Designing a minibinder against the phosphatase KdsC

This site on bacterial 3-deoxy-D-manno-octulosonate 8-phosphate phosphatase, KdsC, posed the problem of gripping a surface with little hydrophobic bulk. It consisted largely of alanines, serines and exposed backbone, interspersed with amides and charged side chains. All structures and binding effects described here were predicted by computation, and none was measured in an experiment.

Target sequence: MINRASASALRLLALDVDGVLTDGRLYYGNNGEELKAFNIKDGLGLKLLQRAGISVAIITGRRSQIVERRAAELGIAHVIQGREDKRIALEELCAGLGLSLAQCAYMGDDLPDLGALRAAAIGLAPADAVEAVAAAADWQSRYPGGEGCVREACEQLLHAMDRRRAVEADYQ

Starting binder, 66 residues: RIEARFHNVTPEEEESLQEYQRKMLRKIREQSGNSLSEAEVAARLRRDIELAAASMGVTFDLSVVN

The binder laid two helices across the site. The first ran from target Asn3, Arg4 and Ala5 toward target Ala121 and Asp138, while the second covered target Ser8, Ser100 and Gln103. Every replacement below was made in the binder, and each mutant was built on, and compared with, the best design so far.

1. Replacing tyrosine 20 with leucine was predicted to be deleterious. From the first helix, binder Tyr20 had rested against target Ala5 and Ser6, and leucine reached the same residues. The contacts left the loss unexplained, although a flat ring may cover such small side chains better than a branched one.

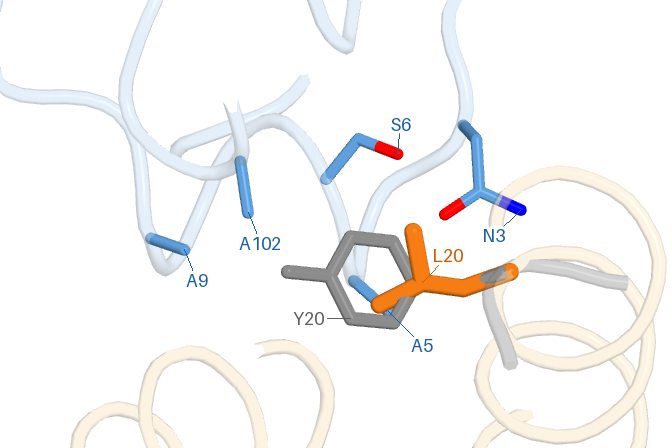
Tyrosine 20 to leucine, with the old side chain in gray, the new one in orange, and target residues including Ala5, Ser6 and Ala9 in blue. In every panel, a dashed line is a polar contact in that particular model; the text counts only contacts that most of the models share.

2. The mutant combining tyrosine 20 to phenylalanine with aspartate 48 to leucine underperformed in silico. The ring still lay on target Ala5 and Ser6. On the second helix, binder Leu48 stayed against target Ala102 but could not make the aspartate's hydrogen bond to target Ser100. The cost could not be assigned to either replacement alone.

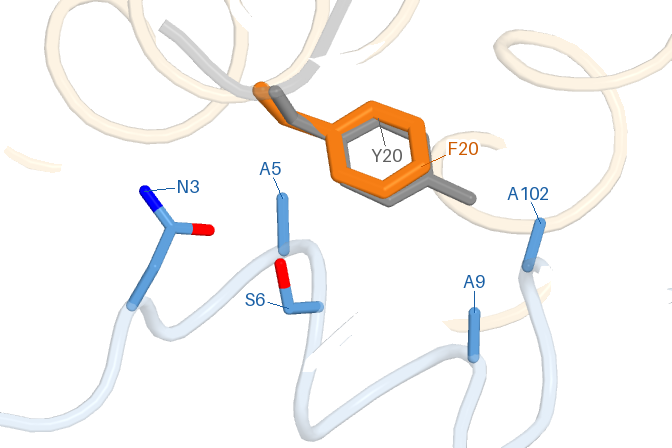
Tyrosine 20 to phenylalanine, beside target Ala5, Ser6 and Ala9.

3. Together, lysine 23 to methionine, methionine 24 to isoleucine, alanine 52 to lysine and valine 58 to aspartate were expected to reduce affinity sharply. No reliable bound arrangement emerged. Binder Lys23 had formed a salt bridge with target Asp138 and a hydrogen bond to the backbone of target Ala121, neither of which a methionine side chain could replace. A lysine may also have been too large where binder Ala52 had met target Ala5.

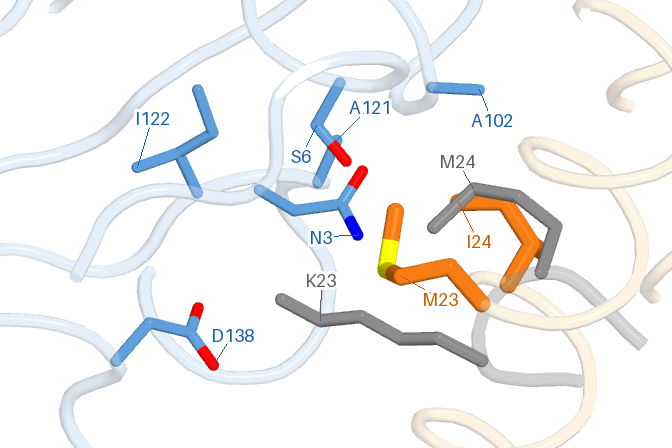
Lysine 23 to methionine and methionine 24 to isoleucine, near target Ala102, Ala121 and Asp138.

4. With glutamine 31 to alanine, aspartate 48 to asparagine, serine 55 to asparagine and glycine 57 to arginine, predicted binding was greatly reduced. Binder Asn48 lost the hydrogen bond to target Ser100, and binder Met56 came away from target Ser8, although the new Asn55 preserved the serine's contacts there. Binder positions 31 and 57 made little or no contact before or after. These modest shifts did not readily explain so large a loss.

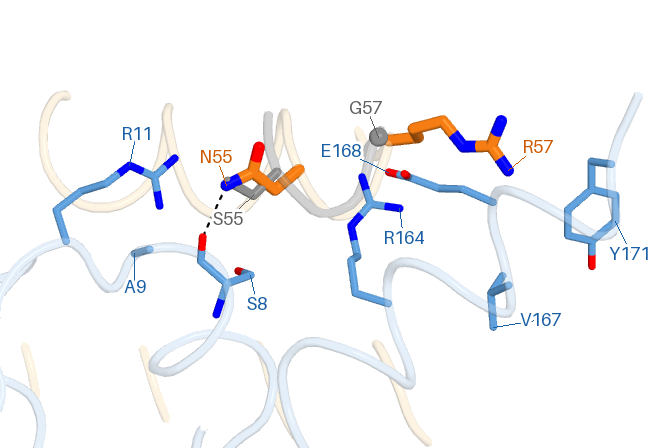
Serine 55 to asparagine and glycine 57 to arginine, with target Ser8, Arg11 and Glu168.

5. Methionine 56 to arginine was predicted to be neutral and was not kept. The methionine had lain across target Ala5 and Ser8, whereas arginine only grazed Ser8. Binder Ser55 also lost its packing there, but both it and binder Ala52 gained hydrogen bonds to that serine, which perhaps balanced the exchange.

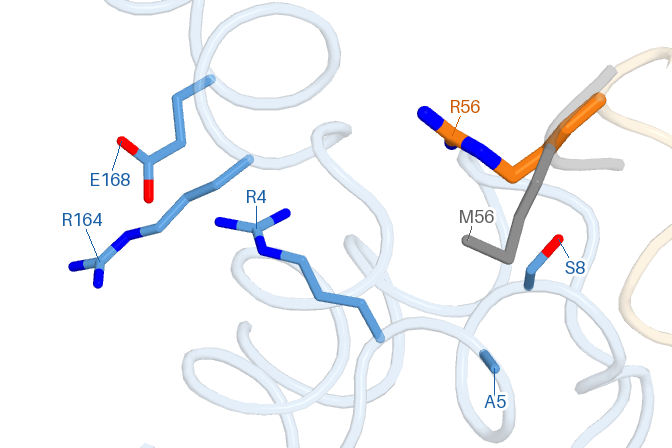
Methionine 56 to arginine, beside target Arg4, Ala5 and Ser8.

6. A mutant carrying leucine 17 to isoleucine, glutamate 19 to alanine, tyrosine 20 to histidine and alanine 52 to phenylalanine underperformed badly in silico. Binder Ala19 gave up a hydrogen bond to target Asn3, while binder His20 gained one to target Ser6 but left Ala5. The new Phe52 reached target Ala9, and binder Leu51 and Ser55 lost their hold on target Gln103 and Ser8, respectively. The bulky ring may have displaced the second helix, though its effect was not isolated.

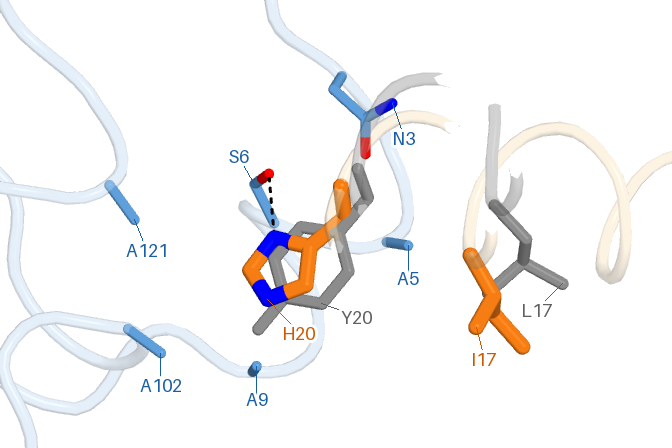
Tyrosine 20 to histidine and leucine 17 to isoleucine, near target Ala5, Ser6 and Ala102.

7. Lysine 27 to arginine with glutamine 31 to isoleucine left predicted binding essentially unchanged, so the starting design remained the best so far. Binder Lys27 had donated hydrogen bonds to the backbone of target Arg118 and Ala120. Arginine instead leaned on target Leu101 and Ala119, which the isoleucine also brushed, and this packing may have offset the lost bonds.

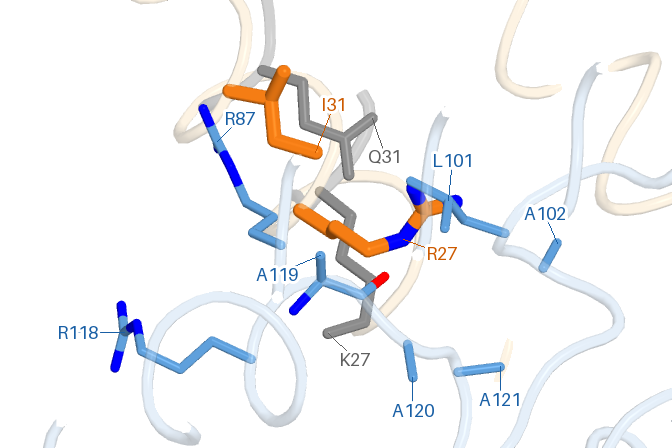
Lysine 27 to arginine and glutamine 31 to isoleucine, with target Leu101, Arg118, Ala119 and Ala120.

8. Lysine 23 to glutamate, paired with methionine 56 to phenylalanine, was expected to hurt considerably. The salt bridge to target Asp138 gave way to two neighbouring negative charges, and binder position 23 lost its bond to the backbone of target Ala121. Since the phenylalanine kept contact with target Ala5 and Ser8 and added Arg4, repulsion seemed the likelier cause.

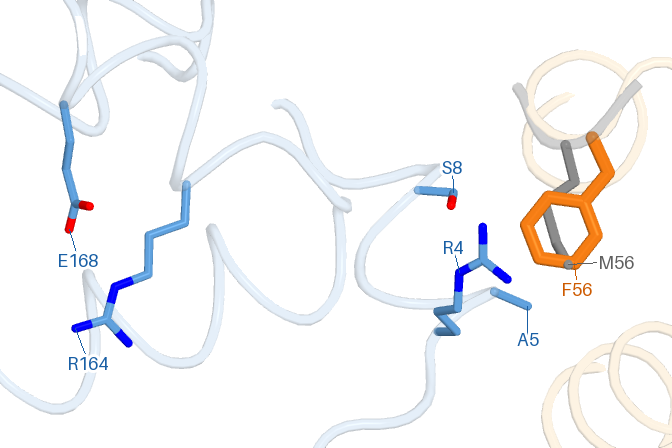
Methionine 56 to phenylalanine, beside target Arg4, Ala5 and Ser8.

9. Glutamate 13 to aspartate with tyrosine 20 to phenylalanine was predicted to be beneficial, and both were carried forward. The shorter acid retained the salt bridge to target Arg4, while the ring extended its contact from target Ala5 and Ser6 to Ala9. A less flexible acid or a more hydrophobic ring could have helped. Phenylalanine had also appeared in the underperforming second mutant, however, and could not take the credit alone.

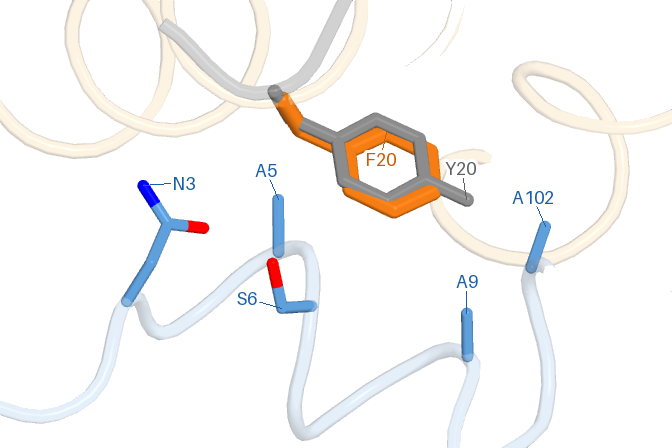
Tyrosine 20 to phenylalanine, with target Asn3, Ala5, Ser6 and Ala9.

10. The combination of serine 16 to alanine, methionine 24 to histidine, alanine 39 to glutamate and serine 55 to proline outperformed the best design so far in silico, and all four were kept. Binder Ala16 retained its backbone hydrogen bond to target Asn3 but lost those made by the hydroxyl. The histidine sat on target Ala102 and Ala121 as the methionine had, and the glutamate made no lasting contact. Proline gave up hydrogen bonds to target Ser8 and Arg11, while the backbone of binder Ala52 gained one to that serine. The contacts did not explain the gain, though interfacial hydroxyls do not always repay the cost of shedding water.

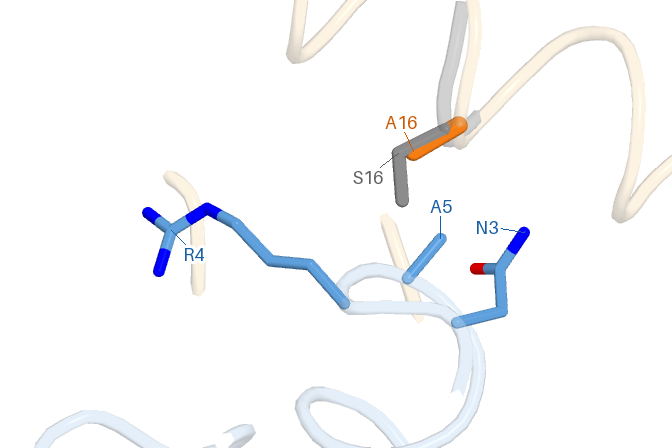
Serine 16 to alanine, beside target Asn3, Arg4 and Ala5.

11. Aspartate 48 to asparagine with alanine 52 to asparagine was predicted to be strongly deleterious. Binder Asn48 again lacked the bond to target Ser100, while binder Asn52 kept the alanine's contacts with target Ala5 and Ser8. Pressing a larger, polar amide against a methyl group may have been costly, but the two effects were not separated.

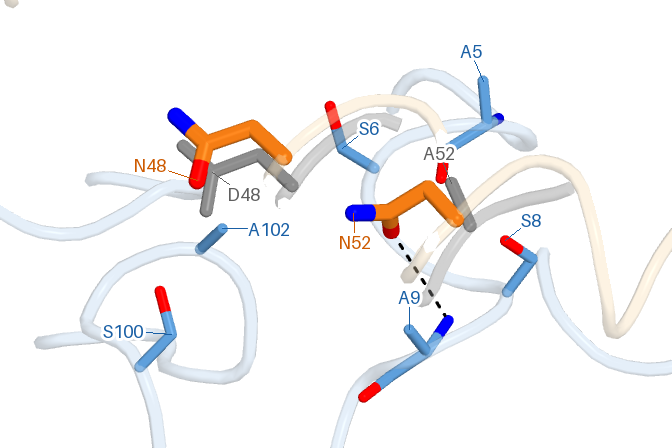
Alanine 52 to asparagine and aspartate 48 to asparagine, near target Ala5, Ser8, Ser100 and Ala102.

12. Aspartate 48 to threonine was expected to enhance affinity and was carried forward. Threonine made no hydrogen bond to target Ser100 and only skimmed Ala102, so that bond was evidently dispensable. Elsewhere, binder Phe20 settled against target Ala9, binder Pro55 closed on target Ser8, and binder Lys27 added a hydrogen bond to the backbone of target Ala119. A compact, neutral residue may have let both helices seat better.

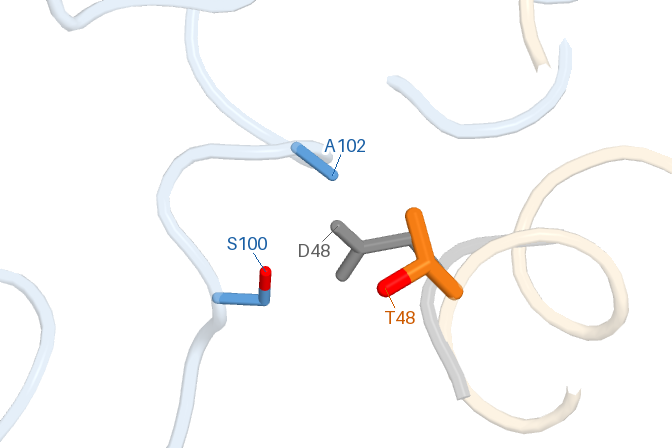
Aspartate 48 to threonine, beside target Ser100 and Ala102.

13. After phenylalanine 20 to leucine and proline 55 to aspartate, predicted binding was much reduced. The binder could not be placed reliably, so its new contacts were unknown. The ring had covered target Ala5, Ser6 and Ala9, and the proline had rested on target Ser8. Leucine had already fared poorly in the first mutant, and the added charge may have compounded the loss.

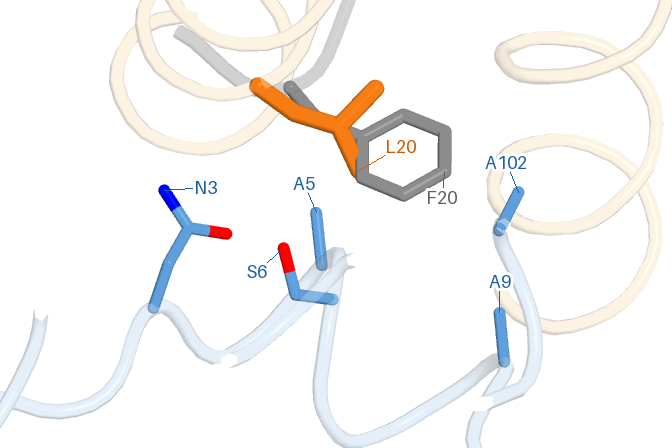
Phenylalanine 20 to leucine, near target Ala5, Ser6 and Ala9.

14. Aspartate 13 to asparagine with leucine 51 to phenylalanine was expected to hurt severely. Here too the modelled complex was uncertain. The amide removed the charge that had paired with target Arg4, and the ring added bulk where leucine had met target Gln103. Either could have been responsible.

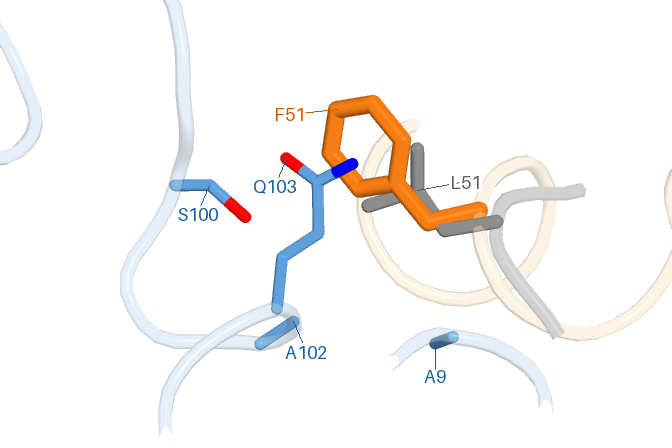
Leucine 51 to phenylalanine, with target Ser100, Ala102 and Gln103.

15. The mutant with alanine 16 to tyrosine and phenylalanine 20 to tryptophan underperformed by a wide margin in silico. It yielded no trustworthy bound structure. The backbone of binder Ala16 had been close enough to bond to target Asn3, so two enlarged side chains a helical turn apart plausibly crowded this tight approach.

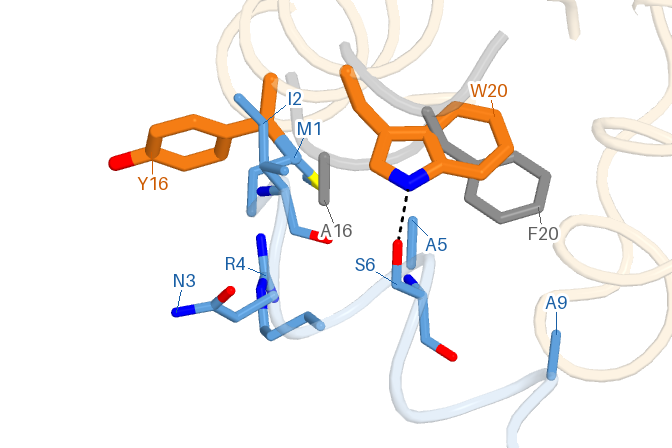
Phenylalanine 20 to tryptophan and alanine 16 to tyrosine, near target Asn3, Arg4, Ala5 and Ser6.

16. Alanine 52 to isoleucine, on its own, was expected to reduce affinity greatly. Isoleucine touched target Ala9 as well as Ala5, but its backbone no longer bonded to target Ser8. Binder Leu17, Phe20 and Pro55 lost their packing on target Ala5, Ala9 and Ser8, respectively. The extra bulk probably wedged the surfaces apart, consistent with the poor showing of every mutant that enlarged this position.

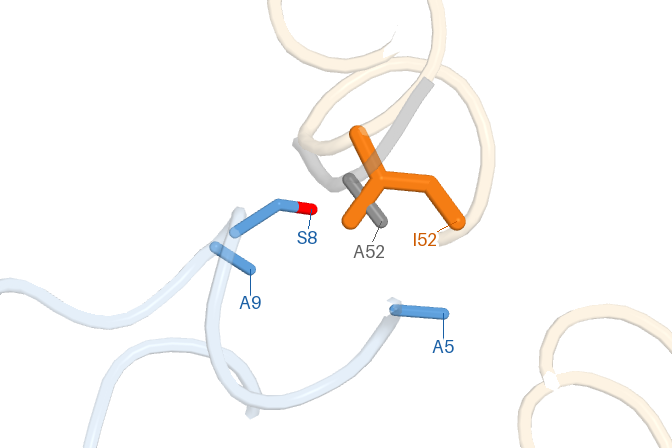
Alanine 52 to isoleucine, beside target Ala5, Ser8 and Ala9.

17. Phenylalanine 20 to valine with lysine 27 to arginine was predicted to be highly deleterious. Valine reached target Ala5 but neither Ser6 nor Ala9. Arginine lay against target Ala119 without the lysine's hydrogen bonds to the target backbone, and a new salt bridge from binder Glu30 to target Arg118 did not compensate. Because arginine had been tolerated in the seventh mutant, albeit in a different setting, suspicion fell mainly on the missing ring.

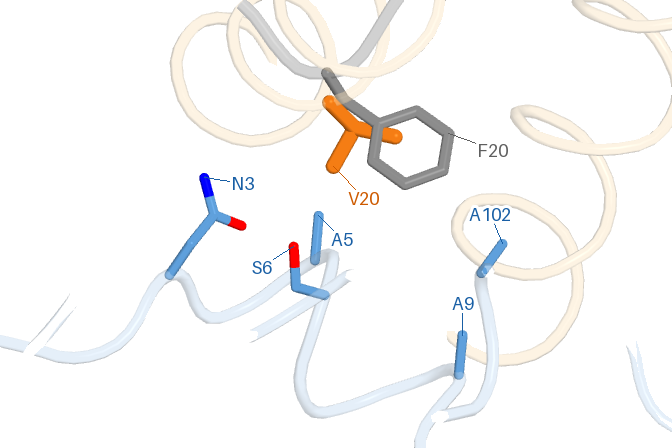
Phenylalanine 20 to valine, with target Ala5, Ser6 and Ala9.

18. Leucine 51 to glutamate reduced predicted binding and was not kept. Glutamate maintained contact with target Gln103 and added a hydrogen bond to Ser100. Binder Asp13 gained packing on target Arg4, but binder Pro55 lost its packing on target Ser8. The new bond may not have paid for partly burying a charge in place of leucine.

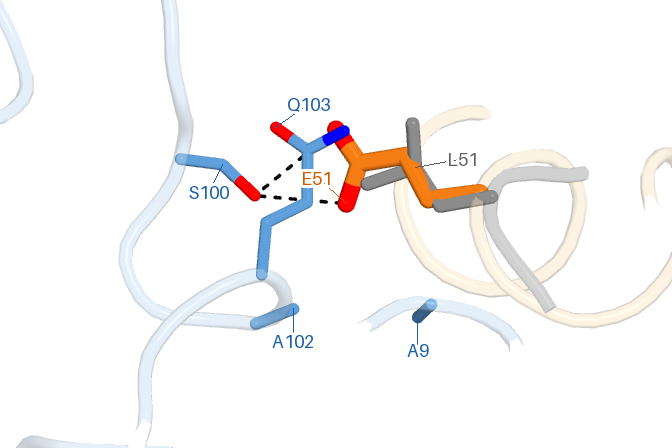
Leucine 51 to glutamate, near target Ser100, Ala102 and Gln103.

The best design overall was the twelfth mutant, which far outperformed the start in silico and had a confidently modelled interface. It carried the new binder residues Asp13, Ala16, Phe20, His24, Glu39, Thr48 and Pro55.

Final binder: RIEARFHNVTPEDEEALQEFQRKHLRKIREQSGNSLSEEEVAARLRRTIELAAAPMGVTFDLSVVN

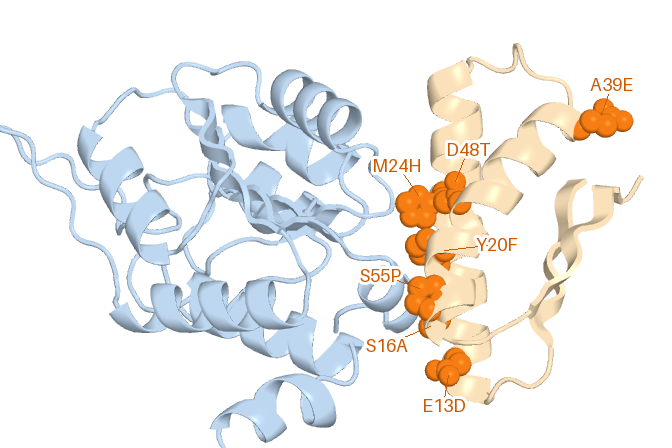
The whole final complex, with the target in pale blue, the binder in pale orange and the side chains that differ from the start as orange spheres.

The predictions favored a binder that lay close against the target's small side chains. At the centre, this meant phenylalanine at binder position 20, covering target Ala5, Ser6 and Ala9, and alanine at binder position 52, against target Ala5 and Ser8. Binder Leu17, His24, Leu51, Pro55 and Met56 supplied the surrounding packing, with a small residue at position 16 and threonine preferred over aspartate at 48.

Around that centre, the favored design paired an acid at binder position 13 with target Arg4, binder Glu19 with target Asn3, and binder Lys23 with target Asp138, while binder Lys27 bonded to the target backbone from Arg118 to Ala120. Single replacements argued against extra bulk at binder position 52, leucine in place of the ring at 20, and an acid at 51. Combined replacements argued, less directly, against large aromatics together at 16 and 20 and against removing or reversing the charges at 13 and 23. Overall, the predictions appeared to reward a close fit more consistently than additional hydrogen bonds.